# A two-helix minibinder against a YwqK family antitoxin

The site on this YwqK family antitoxin from Candidatus Thioglobus sp. is built mostly from β-strands, where lysines and arginines lie among aromatic and aliphatic side chains. That poses a chemical problem: a binder has to cover the nonpolar patches without stranding the charged groups beside them away from water. The starting design was an 83-residue minibinder of two helices joined by a loop.

Target sequence: MKKLITTILTLTFLSFTNQTSAREQKTFYYPTGEVGQVQEIVNGKASKVTYYHKTSEVKEINEFVDGKPLKATVYHKTGKVKQVQDYVNGKVSKITHYHKTGKVKVVQFSNDKISKITYHHKTGEVTQIRDFVDGKKSKITDYHKTGEVKKVRDF

Starting binder: MSEKELKKELLEEFDEILEALYIKMTKIYKKMHEIRLKMIEEGIPEDLEEFFNKLSDYFDELQDKYFEVEDEYIEIYDELEEQ

Predicted structure:
Amino acid sequence: MKKLITTILTLTFLSFTNQTSAREQKTFYYPTGEVGQVQEIVNGKASKVTYYHKTSEVKEINEFVDGKPLKATVYHKTGKVKQVQDYVNGKVSKITHYHKTGKVKVVQFSNDKISKITYHHKTGEVTQIRDFVDGKKSKITDYHKTGEVKKVRDF
Amino acid sequence: MSEKELKKELLEEFDEILEALYIKMTKIYKKMHEIRLKMIEEGIPEDLEEFFNKLSDYFDELQDKYFEVEDEYIEIYDELEEQ
């Protein structure tokens, strides 16, 4: 407790004197004593928050710029990436889902609505693209593994 | 009722199910986001973390069901289009 308080005060004083960013780190614990969360704070706002399982594996990392979301990475307990959320101007622009089988799904947003979903084979090739207009499905294109169009559905 | 008419009815029912699942998933996702914001200020109270994990598990279950229904929708849609 004393070391954490001293560290916070030191970082705060630096930001007052030099117009340099005030940087501090906070660690939060599960009631059972394990590290549960580590925050990096810049100019009084969280810039990065790391969440842990009680068994110490990284669970999720949230990144911020000036208090607004920038990126979130969620992990399987194995340490492999499960999901990445990308933000533009504090709004979600893309969510990438990594399935345990190796299949990938990419959801893209425009004007706070889904605009496109891309599905990938575990080897990386696009298998299907779903296009949305104003949040409603508009077109679904299936692809052969070779990249050639297999089928198109217009709605 | 013809087979074609049955397929059209199934597509309508699946659309309703997909919409209901999407609405519920959206509500749960927003709640999870609110909880993450609280954790930035309050740290990681065990009750709040446990609640978040239950919501996350439930969201994952709904998402799996959403894709199962969506896949069935597409199969029926393709069959109807070929008729």
């Amino acid at each position: 407790m004393k070391k954490l308080i001293t560290t916070i005060l030191t970082l705060t004083f630096l930001s007052f004197t030099n117009q340099t960013s005030a940087r501090e780190q906070k660690t939060f614990y599960y009631p059972t004593g394990e590290v549960g969360q580590v925050q990096e704070i810049v100019n009084g706002k969280a810039s990065k928050v790391t969440y842990y399982h009680k068994t110490s594996e990284v669970k999720e990392i949230n990144e911020f710029v000036d208090g607004k979301p920038l990126k979130a990475t969620v992990y399987h307990k194995t340490g492999k990436v499960k999901q990445v959320q990308d933000y533009v101007n504090g709004k979600v622009s893309k969510i990438t889902h990594y399935h345990k089988t190796g299949k990938v799904k990419v959801v893209q947003f425009s004007n706070d609505k889904i605009s496109k979903i891309t599905y990938h084979h575990k080897t990386g090739e696009v298998t299907q693209i779903r296009d949305f207009v104003d949040g409603k499905k508009s077109k679904i294109t299936d692809y052969h593994k070779t990249g050639e169009v297999k089928k198109v559905r217009d709605f | 009722m013809s087979e074609k008419e049955l397929k059209k009815e199934l597509l309508e029912e699946f659309d309703e199910i997909l919409e209901a699942l999407y609405i519920k998933m959206t509500k749960i996702y927003k709640k999870m986001h609110e909880i993450r914001l609280k954790m930035i200020e309050e740290g990681i109270p065990e009750d709040l973390e446990e609640f978040f994990n239950k919501l996350s598990d439930y969201f994952d279950e709904l998402q799996d069901k959403y894709f199962e229904v969506e896949d069935e929708y597409i199969e029926i849609y393709d069959e109807l289009e070929e008729q």

All structures and binding outcomes here were computed, and none was measured. At each step, a script made one or more swaps in the best design so far, and the variant was compared with that design.

## The middle of helix 1 and the loop

Step 1 made I23→F + T26→D in helix 1, which I read as a predicted gain for binding. Neither position held a steady contact with the target before or after. Elsewhere, binder Y29 gained a hydrogen bond to target Y87, and binder E46 left target P31. These contacts did not really explain the gain or single out either swap. Both were carried forward.

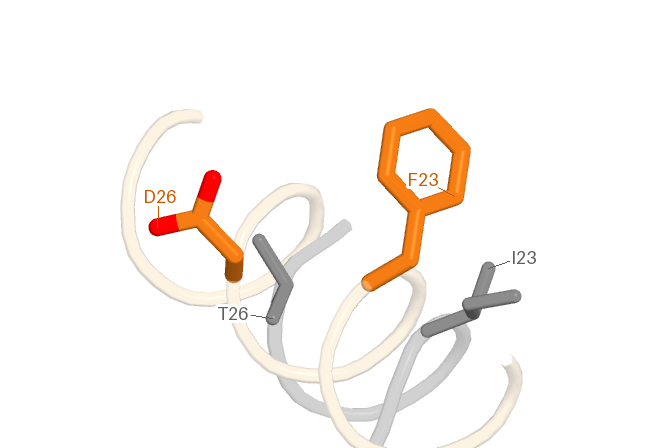
I23→F + T26→D, with no target residue near enough to draw; in the close-ups, old side chains are gray, new ones orange and target residues blue. Dashes in these pictures mark polar contacts in a single prediction; some don't hold up in repeat predictions, and the text doesn't count them.

In step 2, the loop mutant I44→N frankly looked like a large step backward in predicted binding. The isoleucine had nestled against target Y29, Y30, G36 and Y51, whereas the variant could not be placed reliably on the target. A small polar amide was probably a poor substitute in this aromatic patch, and the swap was dropped.

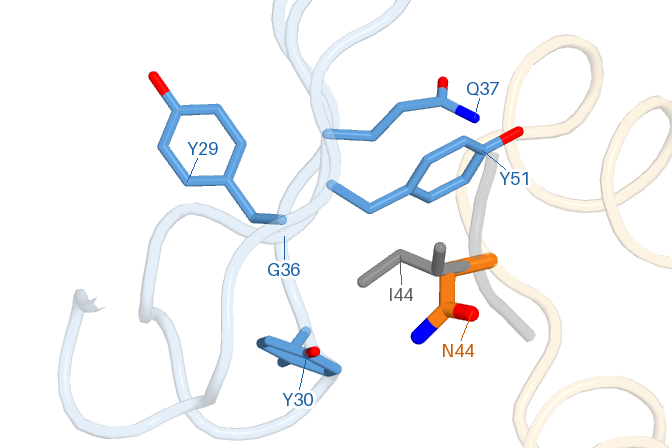
I44→N, with the variant laid onto the earlier pose near target Y29, Y30, G36, Q37 and Y51.

Step 3 was Y29→R in helix 1, and as a result predicted affinity increased. The tyrosine had hydrogen-bonded to target Q85 and Y87, while the arginine lay against target V92 and I95. Arginine has a long hydrocarbon stem that can cover such residues while its charged tip stays in water, which may have helped. Binder H33 and L37 also picked up target P69 and F64, respectively. R29 was kept.

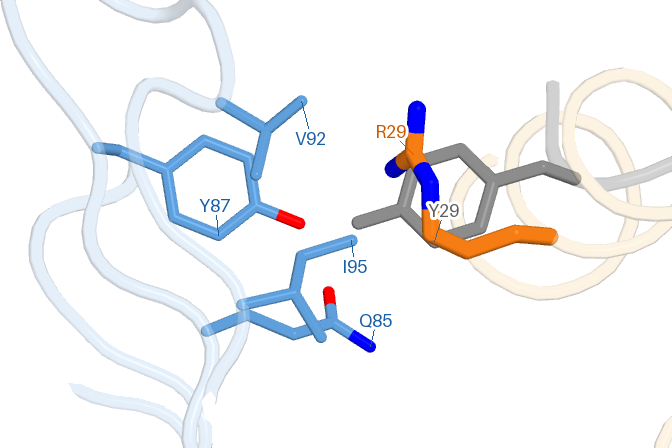
Y29→R beside target Q85, Y87, V92 and I95.

## Helix 2 and the target's basic strands

Step 4 combined E46→H + E70→A in helix 2, and the complex was predicted to bind far less tightly than with the best design so far. Binder E46, which in that design rested on target P31, became a histidine with no steady partner. Binder E70 had formed a salt bridge with target R130, but the alanine only grazed target K105 and V106, and the pose shifted. Losing acids that faced a basic surface was a plausible cause, though the blame could not be divided. Neither swap was kept.

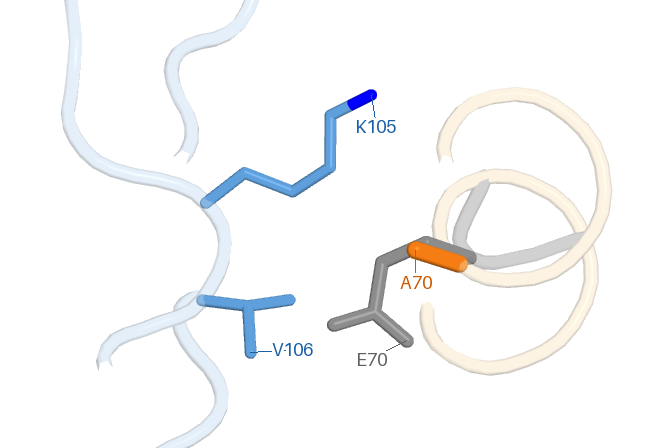
E70→A near target K105 and V106, with the old binder laid onto the new pose.

In step 5, the F67→W + E70→T variant was predicted to perform worse against the target. Binder F67 had sat against target K105, V106 and Y119. In a different pose, the tryptophan met target H76, K82 and K100 and hydrogen-bonded to the backbone of Y98. The threonine traded the salt bridge with target R130 for a hydrogen bond to K105. The larger ring may not have fitted the original site, or the lost charge may have mattered. The pair was discarded.

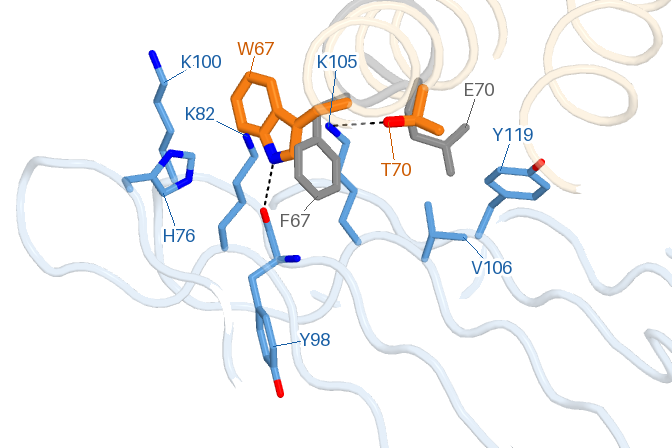
F67→W + E70→T among target H76, K82, Y98, K100, K105, V106 and Y119, with the old binder laid onto the new pose.

## The loop end of the interface

Step 6, H33→M + I44→N, appeared to improve predicted binding. In helix 1, the methionine kept the histidine's contact with target P69 but gave up its hydrogen bond to target Y87. The pose shifted, and binder N44 left the isoleucine's patch to lie against target F28 and hydrogen-bond to Q37. Farther away, binder D15 exchanged target K137 for R153, and binder E19 settled against K137.

The same asparagine had fared very badly in step 2, before R29 and M33 were present. Its value therefore seemed to depend on the surrounding residues and the pose, and neither swap could be credited alone. Both were carried forward.

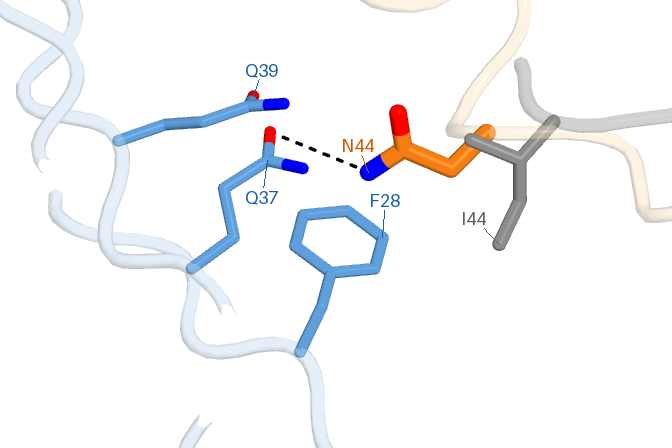
I44→N near target F28, Q37 and Q39, with the old binder laid onto the new pose.

Step 7 brought R36→D + D71→G, to my eye a heavy loss for predicted binding. In helix 1, R36 had formed a salt bridge with target E60. The aspartate hydrogen-bonded to target Y51 and N62 instead, placing its charge by the nonpolar V49 and F64. In helix 2, the glycine lost D71's salt bridge with target K105, and glycine also tends to destabilize helices. The pose shifted, and either swap could have done the damage. Both were dropped.

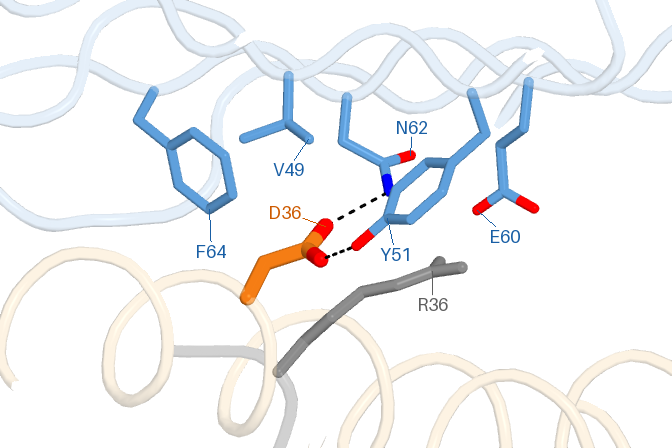
R36→D among target V49, Y51, E60, N62 and F64.

## Helix 1 near target R130 and K137

In step 8, the E19→D + E70→S mutant honestly looked like a wash for predicted binding. Binder E19 had paired with target K137, and the shorter aspartate formed salt bridges with both K137 and R130. Binder E70, by then paired with target K105 and resting on Y119, became a serine that only brushed Y119. Either the effects offset each other or both were small, so an acid at position 70 did not seem indispensable. The best design so far was retained.

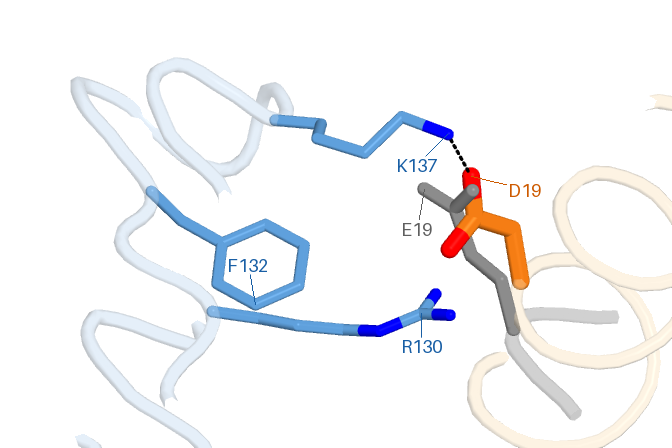
E19→D near target R130, F132 and K137.

With L18→A in step 9, predicted affinity decreased sharply. The leucine had only skimmed target Y119 and R130, and the alanine still skimmed R130, so direct contacts did not explain so large a loss. The leucine may have braced the binder's helices against each other. It stayed in place.

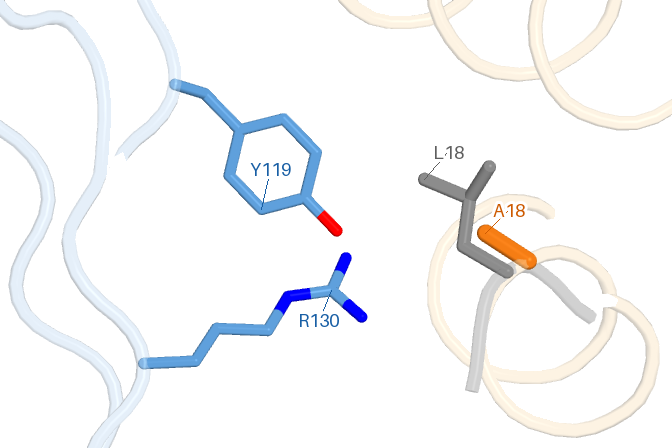
L18→A near target Y119 and R130.

Step 10 paired E19→W + R29→V, giving a complex predicted to bind much less tightly than with the best design so far. The tryptophan lost the salt bridge to target K137 and hardly reached target G135. The short valine kept R29's contact with target I95 but not with V92. As the pose shifted, binder D15 lost target R130 and R153. Lost charge and lost reach could both have contributed, and neither swap was kept.

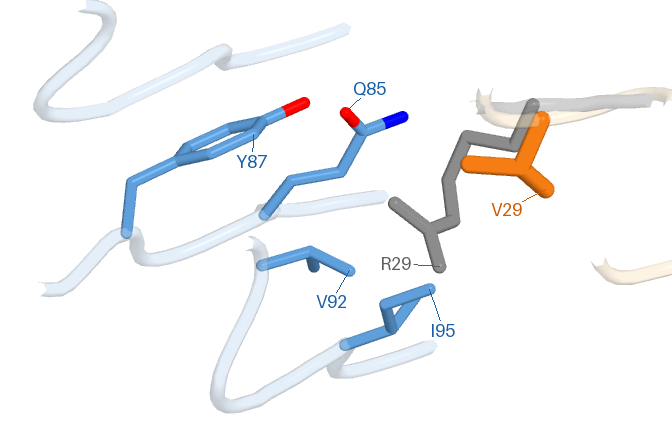
R29→V beside target Q85, Y87, V92 and I95.

In step 11, the E19→K + M33→K variant was predicted to perform far worse against the target. Binder K19 found no steady partner, as might be expected of a positive charge facing target K137. Binder K33 stayed against target P69, as the methionine had, and added a hydrogen bond to the backbone of G90. The pose shifted, and binder D15 again left target R130 and R153. Both swaps were dropped.

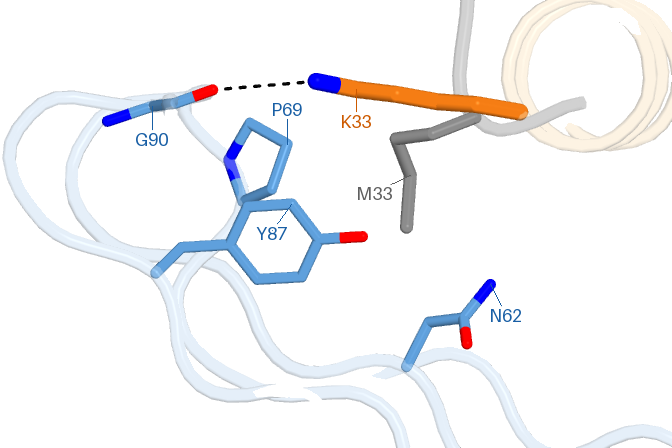
M33→K near target N62, P69, Y87 and G90.

## The loop amide and the helix 2 aromatics

Step 12, N44→Q, appeared to have essentially no effect on predicted binding. Like the asparagine, the glutamine lay against target F28 and hydrogen-bonded to Q37, suggesting that this pose accepted an amide of either length. N44 was retained.

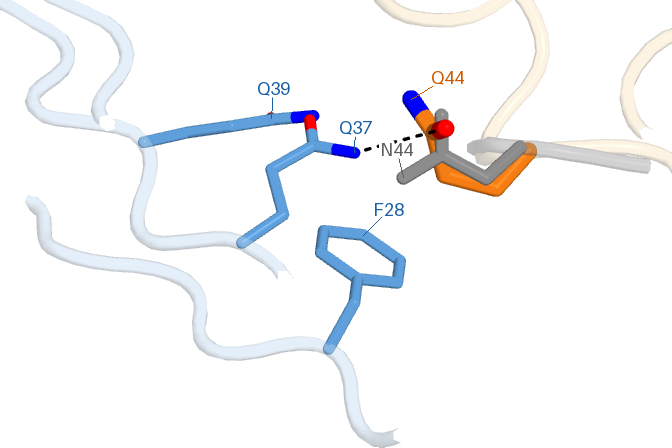
N44→Q beside target F28, Q37 and Q39.

Step 13 was F67→A, which I read as a large loss for predicted binding. The phenylalanine had rested against target H97 and K105, while the alanine made no steady contact. Nearby, binder Q63 lost its hydrogen bond to target Q83, and binder E70 came off Y119. A flat ring suits a histidine and a lysine's hydrocarbon stem, and this lone swap suggested that F67 anchored helix 2. It stayed.

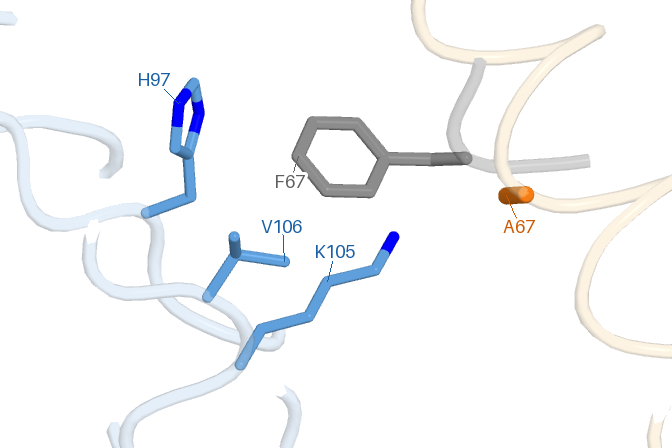
F67→A facing target H97, K105 and V106.

In step 14, the Y66→R + Y73→H mutant looked like a step backward in predicted binding. Binder Y66 had touched and hydrogen-bonded to target Y119, whereas the arginine bonded to target Q108. Binder Y73 had hydrogen-bonded to target Q128 and D142, but the shorter histidine only grazed Q128 and R130. The lost bonds, or extra positive charge near a basic surface, may have been responsible. The pair was discarded.

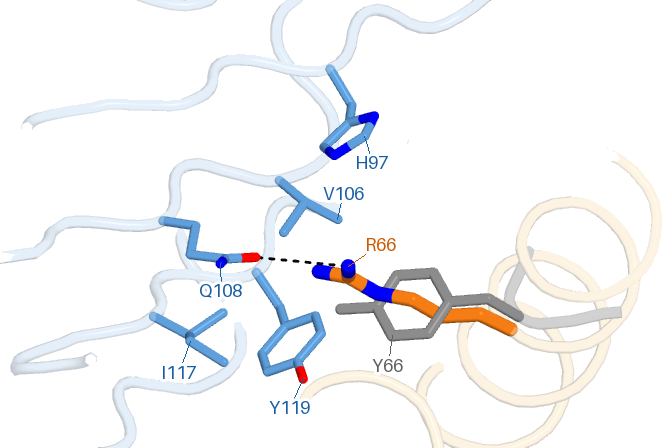
Y66→R among target H97, V106, Q108, I117 and Y119.

## Side chains along both helices

Step 15 made E19→K alone, and predicted affinity decreased as a result. The salt bridge to target K137 disappeared, and the lysine made no steady contact. In the shifted pose, binder D15 left target R130 and R153 for K137. Together with the tolerated aspartate, this pointed to a preference for negative charge at position 19. The loss was milder than in step 11, hinting that M33→K had added a cost there. E19 was retained.

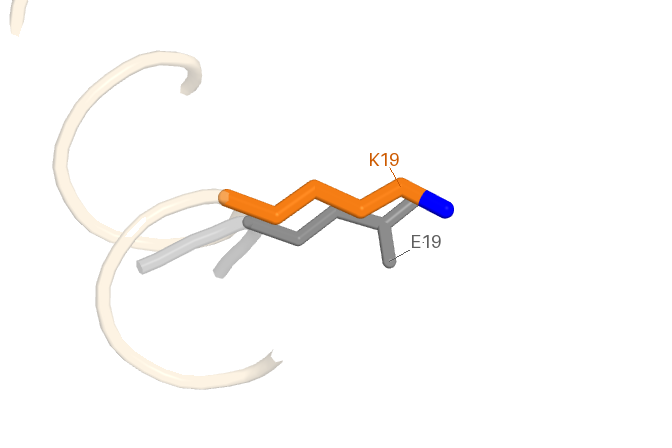
E19→K, with the old binder laid onto the new pose and no target residue near enough to draw.

Step 16 joined I40→E + D78→E, and the complex was expected to bind far less tightly than with the best design so far. In helix 1, I40 had covered target V49 and F64. The glutamate stayed there and added hydrogen bonds to target Y51 and N62, which probably could not repay the cost of partly burying a charge. In helix 2, D78's hydrogen bond to target H121 faded to a glancing contact, so the cause was not isolated. Neither swap was kept.

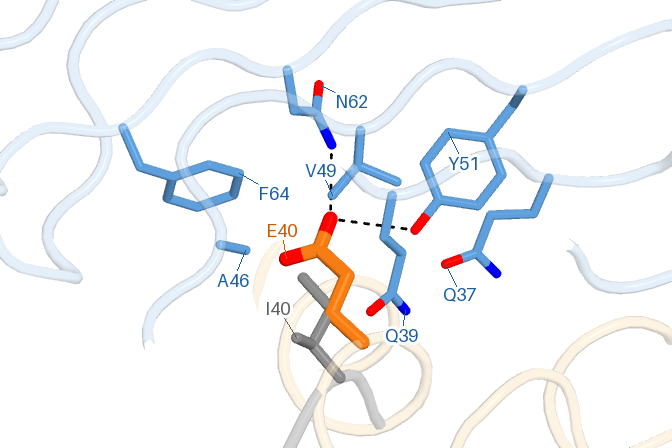
I40→E among target Q37, Q39, A46, V49, Y51, N62 and F64.

In step 17, the Y66→L + I74→F variant was predicted to perform better against the target. The leucine gave up Y66's hydrogen bond to target Y119 and had no steady partner. Binder I74 had only brushed target H121 and T127, but the phenylalanine lay against Y119 and Q128, apparently taking over coverage of the tyrosine ring. The pose shifted, bringing binder E19 against target F132 and binder Y22 against V106. The gain belonged to the pair, and both swaps were kept.

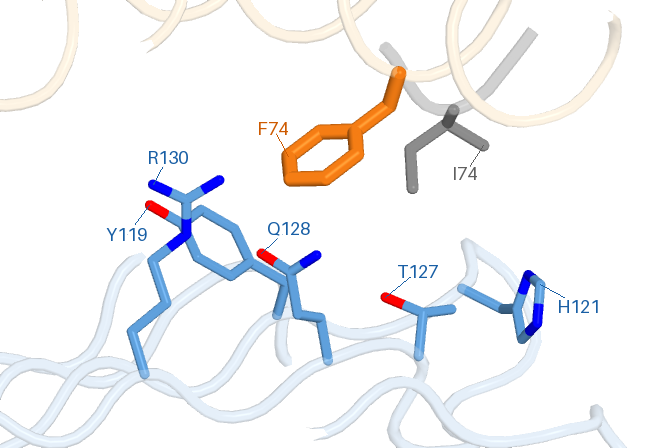
I74→F near target Y119, H121, T127, Q128 and R130.

## The resulting interface

The best design overall came from step 17 and carried I23→F + T26→D + Y29→R + H33→M + I44→N + Y66→L + I74→F. It was predicted to bind far better than the starting design, with a confidently modelled interface. Binder F23 and D26, which had no steady partners when introduced, now both met target I114, and F23 also reached F132 and G135.

Final binder: MSEKELKKELLEEFDEILEALYFKMDKIRKKMMEIRLKMIEEGNPEDLEEFFNKLSDYFDELQDKLFEVEDEYFEIYDELEEQ

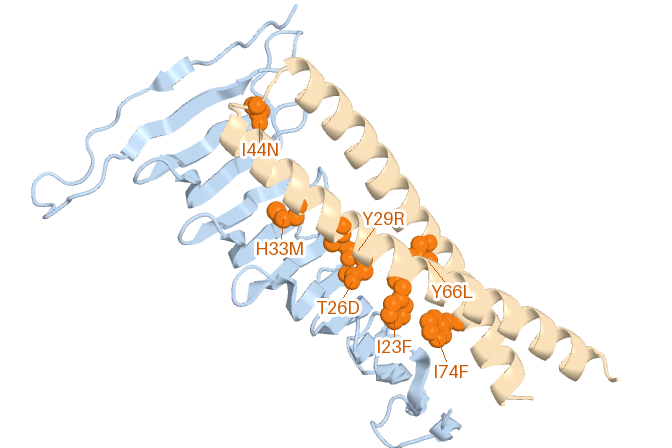
The whole final complex, with the target pale blue, the binder pale orange and the side chains that differ from the start as orange spheres.

## What this target wants from a binder

The predictions favored acids opposite the target's basic residues. The best-supported case was binder position 19, which joined D15 in pairing with target R130 and K137. Along helix 2, binder D57, D64, D71 and E81 met target K59, K82, K105 and K151, respectively, though none was tested alone. Binder R36 supplied the opposite charge for target E60.

Between the charges, the predictions favored rings and long side chains. Phenylalanine at binder position 67, over target H97, K105 and V106, had the clearest support. Binder F23 near target I114 and F132, and F74 on target Y119, each arrived in a favorable pair. Arginine suited position 29 by target I95, while binder M33 and L37 covered target P69. In the later pose, loop position 44 accepted either amide beside target F28 and Q37.

The predictions argued against a positive charge at binder position 19 and against trimming F67 or L18 to alanine, even though L18 hardly met the target. Less directly, they discouraged acids at positions 36 and 40, beside target V49 and F64, where new hydrogen bonds did not rescue the variants that made them.